# Substitutions in a minibinder against Escherichia coli CobU

An arginine in a glycine-rich loop was the most distinctive residue of this site: in the starting model, it engaged both acidic side chains and backbone atoms of the binder. It belongs to the target, the bifunctional adenosylcobalamin biosynthesis protein CobU of Escherichia coli.

Target sequence: MMILVTGGARSGKSRHAEALIGDSSQVLYIATSQILDDEMAARIEHHRQGRPEHWRTVERWQHLDELIHADINPNEVVLLECVTTMVTNLLFDYGGDKDPDEWDYQAMEQAINAEIQSLIAACQRCPAKVVLVTNEVGMGIVPESRLARHFRDIAGRVNQQLAAAANEVWLVVSGIGVKIK

Starting minibinder, 74 residues: QDRSEREFRLLVARILRKFREAGPKNPTRQFAILVFLKLVFLNMVGPDMTESEKRLVRRLDEMIAIVDAARRRQ

Predicted starting complex, target first:
């Protein structure tokens, strides 16, 4: 079962996603950021204070089908936070050291779409509940650069693909979840 | 505070640290990336920032100013 949770700034998305998880004792938390050094290790300790200790955490934003697989315990729940950070990391990985004005955004979106379709297929094969958290960032972005414009459009299209594939879609506004699918 | 906002903040902090340690070696690329990260971060956290979030924006603005100056000299 694949569930997408979206909303704007400070909407209560994470609390709503936790409510959808319930009191599960087995959570795979997929953090779409990376820990790289000793200062990040100190942030892990601070970050751990903000989530239950029994959750297992994996830091990854690509090849997610290797984590979200058919052999996951069906009593486990998968929580991915967040799709926005995932797309951002993928853009930077594919764009590399080139100036963002010289990036091939069409080819990069094709690569991002392949990763998103692999994620969707993995969620559909997975016996566990999968909760994906994303953001409605495109609503507030005025595109003053090529990078900002392409990000807005790519992130928006990624959210459309996830929403189309999800069994449930929740919009969280002012701490209230509204099931829109 | 949402975990999504915290996860993106960690990405911003990582990139900012990397650019601060390297200095303005590729200032045009660095400027484009930092301005973009600031834009997305501000949209994700909204106008009522915590003190921690305000500190990150100040650090972003400091590095943006450094790389902006460097790219204008090229």
């Amino acid at each position: 079962m694949m569930i997408l949770v979206t909303g704007g700034a400070r909407s209560g998305k994470s609390r709503h996603a936790e409510a959808l998880i319930g009191d599960s004792s087995q959570v795979l938390y997929i953090a779409t950021s990376q820990i790289l050094d000793d200062e990040m290790a100190a942030r892990i300790e601070h970050h751990r204070q903000g989530r239950p200790e029994h959750w297992r955490t994996v830091e990854r934003w690509q090849h997610l089908d290797e984590l979200i697989h058919a052999d996951i315990n069906p009593n486990e729940v998968v929580l991915l936070e967040c799709v926005t950070t995932m797309v951002t990391n993928l853009l930077f990985d594919y764009g590399g050291d080139k100036d963002p004005d010289e990036w091939d955004y069409q080819a990069m979106e094709q690569a991002i779409n392949a990763e998103i379709q692999s994620l969707i297929a993995a969620c559909q094969r997975c016996p566990a509940k999968v909760v994906l958290v994303t953001n409605e960032v495109g609503m507030g972005i005025v595109p003053e650069s090529r990078l900002a414009r392409h990000f807005r459009d790519i992130a928006g299209r990624v959210n459309q693909q996830l929403a189309a594939a999800a069994n449930e879609v929740w919009l969280v506004v002012s701490g209230i979840g509204v099931k829109i699918k | 505070q949402d975990r999504s906002e915290r996860e993106f903040r960690l990405l911003v902090a990582r990139i900012l640290r990397k650019f601060r340690e390297a200095g303005p070696k590729n200032p045009t690329r660095q400027f484009a990336i930092l301005v973009f990260l600031k834009l997305v971060f501000l949209n994700m956290v909204g106008p009522d920032m915590t003190e921690s979030e305000k500190r990150l924006v100040r650090r972003l603005d400091e590095m943006i100013a450094i790389v902006d100056a460097a790219r204008r000299r090229q």

That arginine was the target's Arg10. The binder's N-terminus lay near it, against target Gly12, Lys13 and Ser14. Binder helix 1 ran past target Thr85 and Thr88, and helix 2 covered a hydrophobic patch around target Phe92 and Phe151.

All structures here were predicted, and every verdict on binding was computed from their interfaces rather than measured. Each mutant was made from, and compared with, the best design so far, called the incumbent. Substitutions always refer to the binder.

## p.Arg3Ile and p.Glu53Asp

With p.Arg3Ile and p.Glu53Asp, predicted affinity fell sharply. Binder Arg3 had formed a salt bridge with target Glu18 and lain against Ser14, Tyr29, Trp55 and Glu81. The mutant docked differently, with Ile3 touching only target Ile44, although Asp53 preserved the salt bridge to target Arg10. Losing the polar contacts at position 3 seemed the likelier cause, but neither substitution was tested alone.

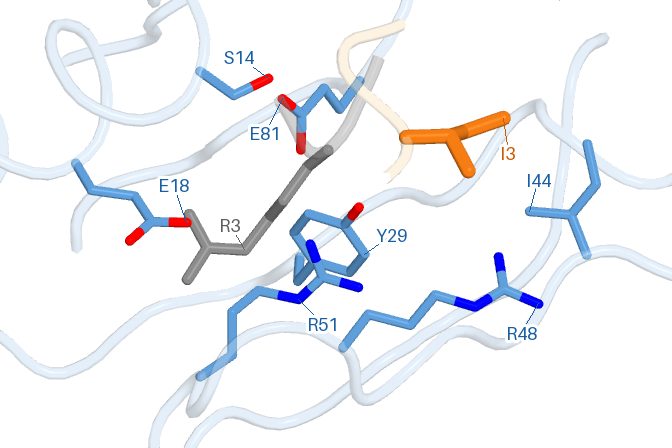
The p.Arg3Ile substitution, with the old side chain in gray, the new one in orange and target residues, including Ser14, Glu18 and Ile44, in blue. The close-ups each come from a single predicted structure, whose polar contacts are dashed; the text goes by what most predictions agree on, which may be fewer bonds.

## p.Met44Tyr

The modelled interface deteriorated badly with p.Met44Tyr. Binder Met44 had lightly brushed target Ala9, Arg10, Cys82, Thr84, Asn135 and Val137, of which tyrosine grazed only Ala9 and Arg10. The binder shifted, and its Arg3 lost packing against target Ser14 and Glu81. A rigid aromatic ring probably could not fit where flexible methionine had.

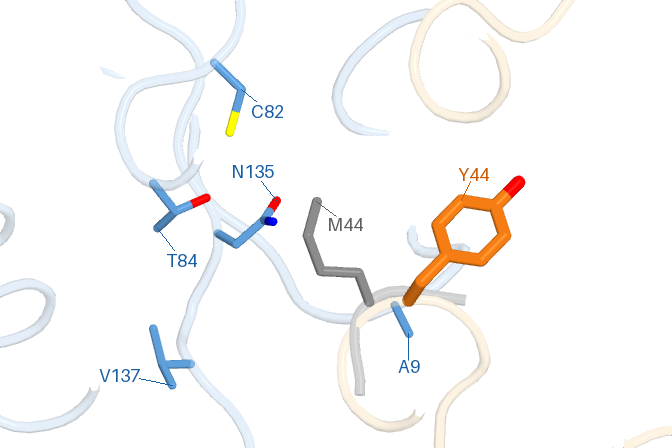
The p.Met44Tyr substitution, with target Ala9, Cys82, Thr84, Asn135 and Val137.

## p.Ile33Phe and p.Asn43Phe

The mutant carrying p.Ile33Phe and p.Asn43Phe was much less likely to bind, by the model. Binder Ile33 had rested on target Phe92 and Pro100, and binder Asn43 on target Gly140. In a changed binding orientation, Phe33 met target Ile35, Leu36, Ala41 and Phe92, while Phe43 met target Val137 and Phe151. Either ring may have been too bulky for the original seating of helix 2.

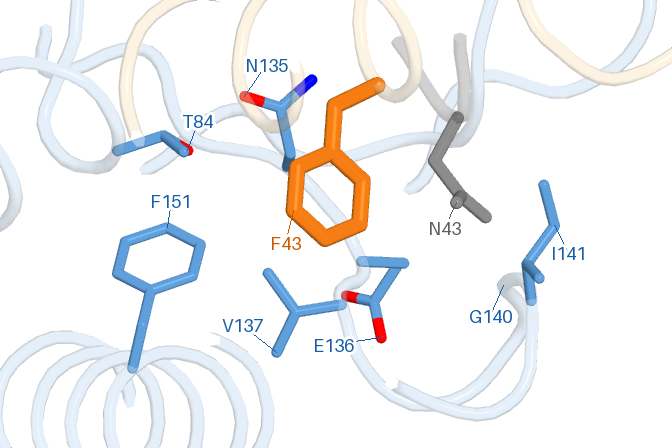
The p.Asn43Phe substitution, with target Val137, Gly140 and Phe151.

## p.Ser4Asp, p.Arg17Gln and p.Asn43Ala

The predicted effect of p.Ser4Asp, p.Arg17Gln and p.Asn43Ala was strongly negative. In the incumbent, Ser4 had hydrogen-bonded through its backbone to target Glu81, Arg17 had paired with target Asp37, and Asn43 had touched target Gly140. The mutant could not be placed reliably, so its contacts were unknown. Repulsion between the new Asp4 and target Glu81 was one possible explanation.

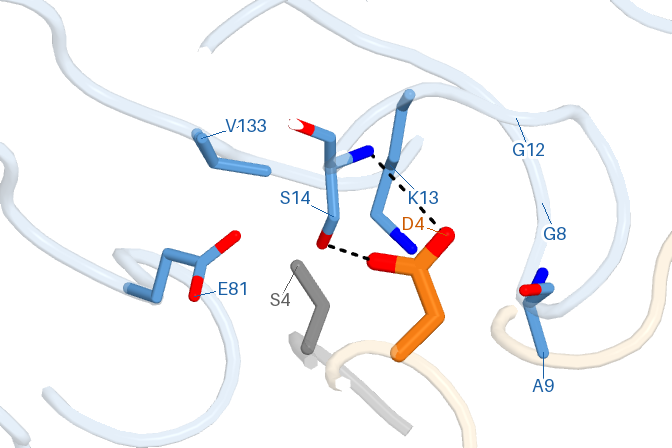
The p.Ser4Asp substitution, with target Lys13, Ser14 and Glu81.

## p.Glu7Gln, p.Arg17Trp and p.Arg29Ile

Together, p.Glu7Gln, p.Arg17Trp and p.Arg29Ile were expected to hurt. Binder Gln7 kept the hydrogen bond to target Tyr29 but lost that to Ser33. At binder position 17, a salt bridge with target Asp37 gave way to packing against Met40. Binder Ile29 still touched target Asp99 and Pro100 but could not reproduce arginine's hydrogen bond to the Gly96 backbone. Each substitution removed a polar interaction, so any could have contributed.

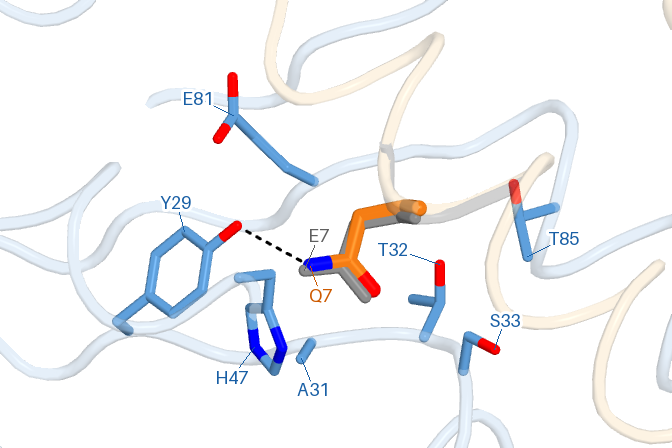
The p.Glu7Gln substitution, with target Tyr29, Ala31 and Ser33.

## p.Asn43Gln

With p.Asn43Gln, predicted affinity rose slightly. Binder Asn43 had simply rested against target Gly140. Glutamine kept that contact, reached target Val137 and hydrogen-bonded to the Gly140 backbone. Its extra methylene probably brought the amide within bonding distance without the bulk of a ring. This mutant became the incumbent.

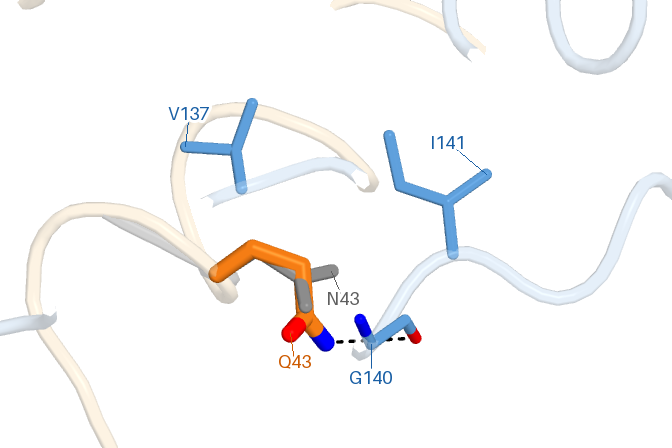
The p.Asn43Gln substitution, with target Val137, Gly140 and Ile141.

## p.Arg14His, p.Ala32Phe and p.Phe36Asp

Combining p.Arg14His, p.Ala32Phe and p.Phe36Asp made the design far less likely to bind, by the model. Binder Arg14 had hydrogen-bonded to target Asn89, binder Ala32 had touched target Pro100, and binder Phe36 had nestled among target Phe92, Leu147, Ala148 and Phe151. No dependable arrangement emerged for the mutant. Burying a carboxylate in that hydrophobic patch would probably be costly, though the other substitutions may also have mattered.

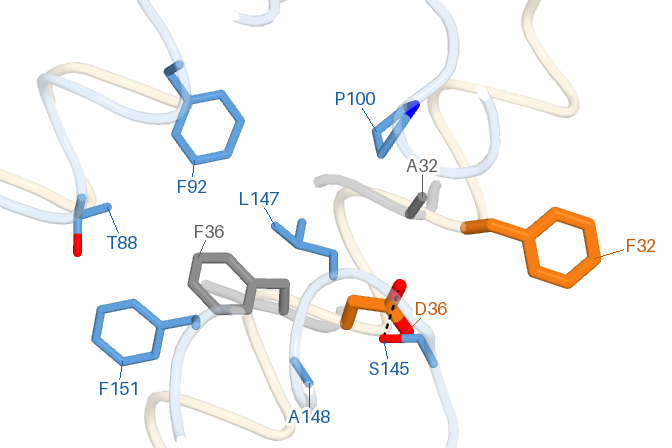
The p.Phe36Asp and p.Ala32Phe substitutions, with target Phe92, Pro100, Leu147 and Phe151.

## p.Arg6Ile, p.Arg9Gly and p.Asn26Gln

The modelled interface improved with p.Arg6Ile, p.Arg9Gly and p.Asn26Gln. Binder Ile6 stayed against target Gln49 while giving up arginine's hydrogen bond, and position 9 had no stable target contact before or after. Binder Gln26 hydrogen-bonded to the backbone of target Asp97, a residue that asparagine had only skimmed. Elsewhere, binder Asp2 gained hydrogen bonds to the backbone of target Ser11 and Gly12.

The new bonds may have helped, as may removing positive charge near target Arg48, but the contributions could not be separated. All three substitutions were carried forward.

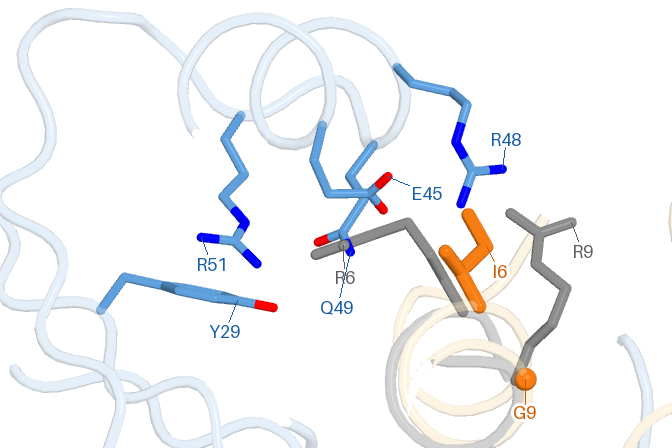
The p.Arg6Ile and p.Arg9Gly substitutions, with target Glu45, Arg48 and Gln49.

## p.Ile6Glu

The predicted effect of p.Ile6Glu was negative. Glutamate leaned on target His47 instead of Gln49. Binder Asp2 also lost its packing against target Lys13, and binder Arg3 its contacts with target Gln49 and Trp55. Isoleucine may have seated the start of helix 1 better than a charged residue did, and it stayed.

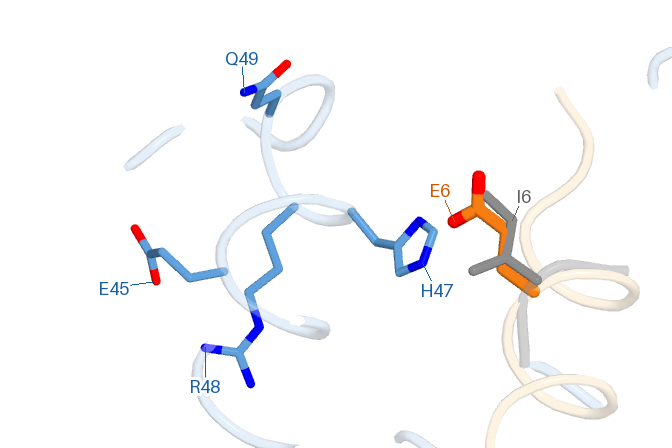
The p.Ile6Glu substitution, with target Glu45, His47, Arg48 and Gln49.

## p.Gln26Ile, p.Met49Leu and p.Arg55Glu

Predicted affinity hardly moved with p.Gln26Ile, p.Met49Leu and p.Arg55Glu. Binder Ile26 lost the hydrogen bond to target Asp97, and binder Leu49, like methionine, only grazed target Arg10. Binder Glu55 reached target Met40, whereas arginine had found no lasting partner. Gains and losses may have cancelled, and the incumbent was retained.

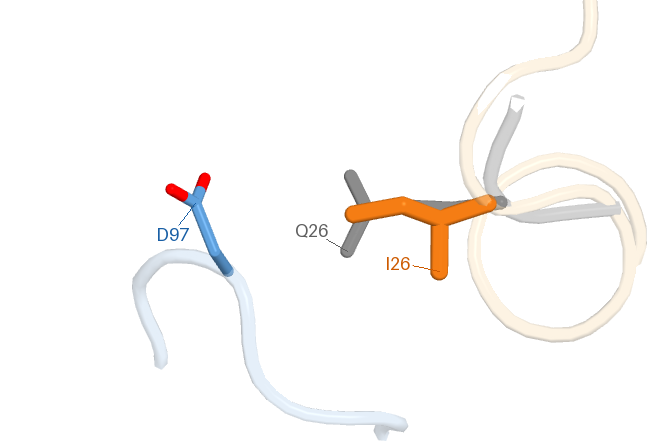
The p.Gln26Ile substitution, with target Asp97.

## p.Asp2Gln, p.Arg3Asn and p.Ile33Leu

The mutant with p.Asp2Gln, p.Arg3Asn and p.Ile33Leu was about as likely to bind as the incumbent, by the model. Binder Gln2 lost the salt bridge to target Lys13 and the hydrogen bonds to the surrounding backbone. Binder Asn3 still touched target Ser14 and Glu81, with a hydrogen bond replacing the salt bridge to Glu18. Binder Leu33 kept target Phe92 and added Pro100 and Trp103, perhaps compensating. A neutral polar residue thus seemed tolerable at position 3, but none of these substitutions was kept.

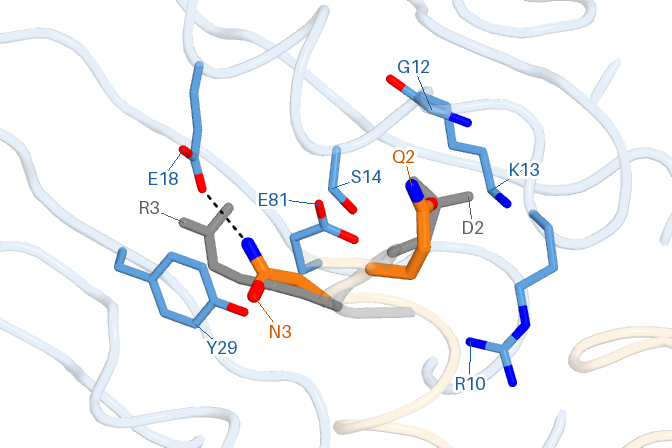
The p.Arg3Asn and p.Asp2Gln substitutions, with target Gly12, Lys13, Ser14 and Glu18.

## p.Asp2Leu, p.Leu10Glu and p.Phe36Val

In combination, p.Asp2Leu, p.Leu10Glu and p.Phe36Val were expected to hurt greatly. The binder sat differently, and its Leu2 kept none of aspartate's hold around target Lys13. Binder Glu10 lost leucine's packing against target Gln34 and Glu45. Binder Val36 still met target Phe92, Leu147 and Phe151, but offered less surface than phenylalanine. Any of these changes could have unseated the binder.

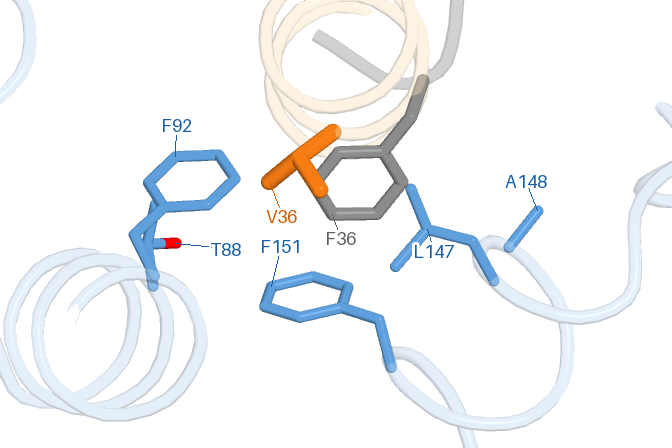
The p.Phe36Val substitution, with target Thr88, Phe92, Leu147, Ala148 and Phe151.

## p.Ser52Asp and p.Arg55Glu

For p.Ser52Asp with p.Arg55Glu, the predicted effect was slightly positive. Neither original residue had made a consistent target contact. Binder Asp52 now formed a salt bridge with target Arg43 and a hydrogen bond with His47, while binder Glu55 lay against target Met40 and Arg43. A more acidic helix 3 plausibly complemented this arginine. Glu55 had brought no net gain in its earlier combination, but Asp52 was never tested alone. Both entered the incumbent.

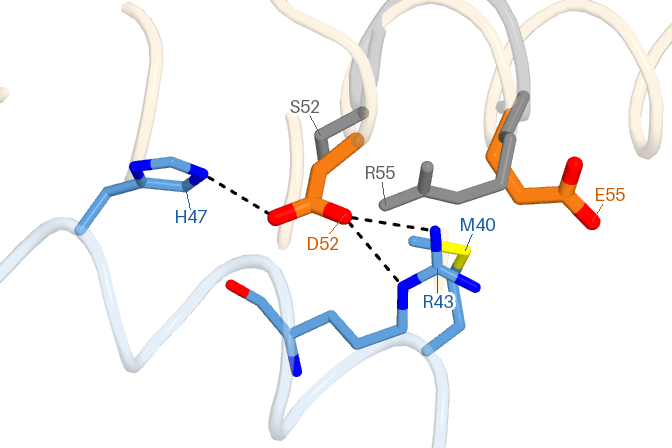
The p.Ser52Asp and p.Arg55Glu substitutions, with target Met40, Arg43 and His47.

## p.Glu7Tyr

Predicted affinity fell with p.Glu7Tyr. Binder Glu7 had hydrogen-bonded to target Tyr29 and Ser33 and formed a salt bridge with Arg48. Tyrosine lay against target Tyr29, Ala31 and Ser33, bonding to Ser33 only through its own backbone. Aromatic packing apparently did not repay the lost polar side-chain interactions.

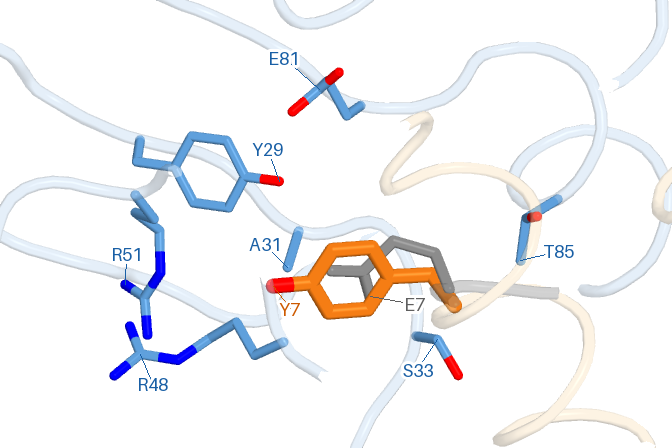
The p.Glu7Tyr substitution, with target Tyr29, Ala31, Ser33 and Arg48.

## p.Arg14Lys

The p.Arg14Lys substitution was expected to make little difference. Lysine kept the packing against target Leu36 and hydrogen-bonded to target Gln34 in place of Asn89. Either long, basic side chain seemed to suit this position, and the incumbent kept arginine.

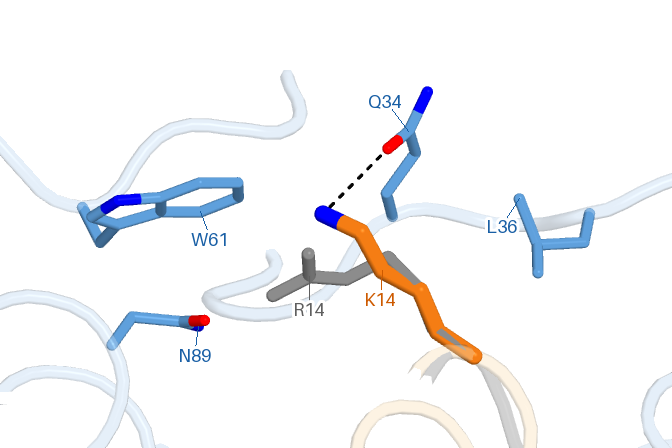
The p.Arg14Lys substitution, with target Gln34, Leu36 and Asn89.

## p.Glu7Gln, p.Gln43Glu and p.Glu53Asp

With p.Glu7Gln, p.Gln43Glu and p.Glu53Asp, the predicted effect was roughly neutral. Binder Gln7 lost the salt bridge to target Arg48 but hydrogen-bonded to both Tyr29 and Ser33. Binder Glu43 stayed against target Val137 and Gly140 without glutamine's hydrogen bond, and binder Asp53 paired with target Arg48 instead of Arg10. These conservative substitutions seemed mainly to redistribute contacts, and they were not adopted.

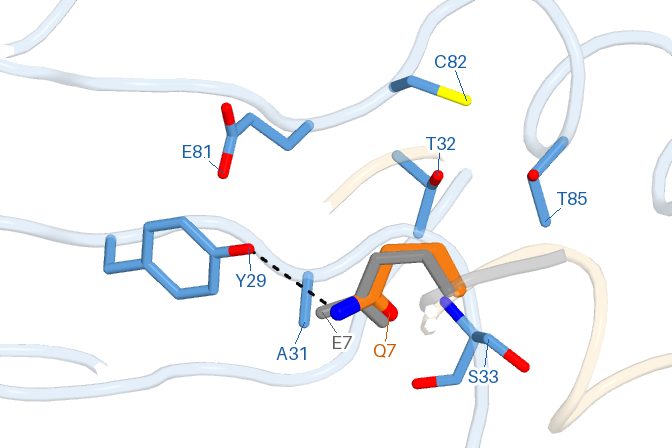
The p.Glu7Gln substitution, with target Tyr29, Ser33 and Thr85.

## The final design and the preferences of CobU

The best design overall carried p.Arg6Ile, p.Arg9Gly, p.Asn26Gln, p.Asn43Gln, p.Ser52Asp and p.Arg55Glu. Its predicted affinity was far above that of the start, and its interface was modelled with confidence.

Final sequence: QDRSEIEFGLLVARILRKFREAGPKQPTRQFAILVFLKLVFLQMVGPDMTEDEKELVRRLDEMIAIVDAARRRQ

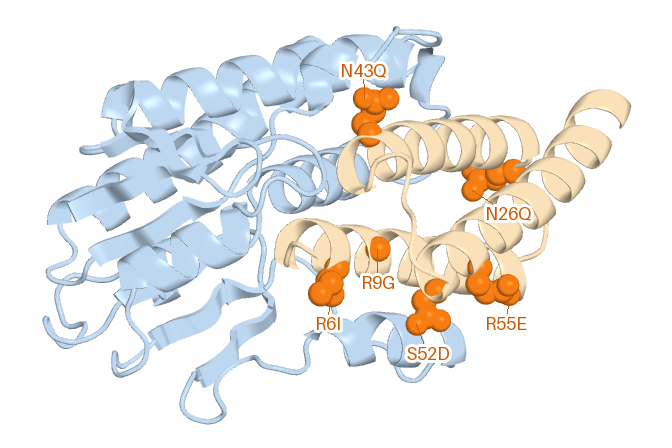
The whole final complex, with the target in pale blue, the binder in pale orange and side chains that differ from the start as orange spheres.

Around the target's glycine-rich loop, the predictions favored polar binder residues: Asp2 at target Lys13, Glu5 and Glu53 at target Arg10, and a hydrogen-bond donor at position 3 for target Glu18. Along helix 1, they favored isoleucine over glutamate at position 6, a side chain at 7 able to hydrogen-bond to target Tyr29 and Ser33, and either arginine or lysine at 14.

The target surface from Thr85 to Phe92 and Phe151 was matched by hydrophobic residues, namely binder Phe8, Leu11, Ile15, Ile33, Phe36, Leu37 and Val40, though most were never varied. At the margins, the predictions slightly favored glutamine over asparagine at binder position 43, and an acidic pair at 52 and 55 facing target Arg43.

They disfavored tyrosine at binder positions 7 and 44. Less certainly, because the evidence came from combined substitutions, they favored avoiding aliphatic residues at 2 and 3, phenylalanine at 33 and 43, and a small or charged replacement for Phe36.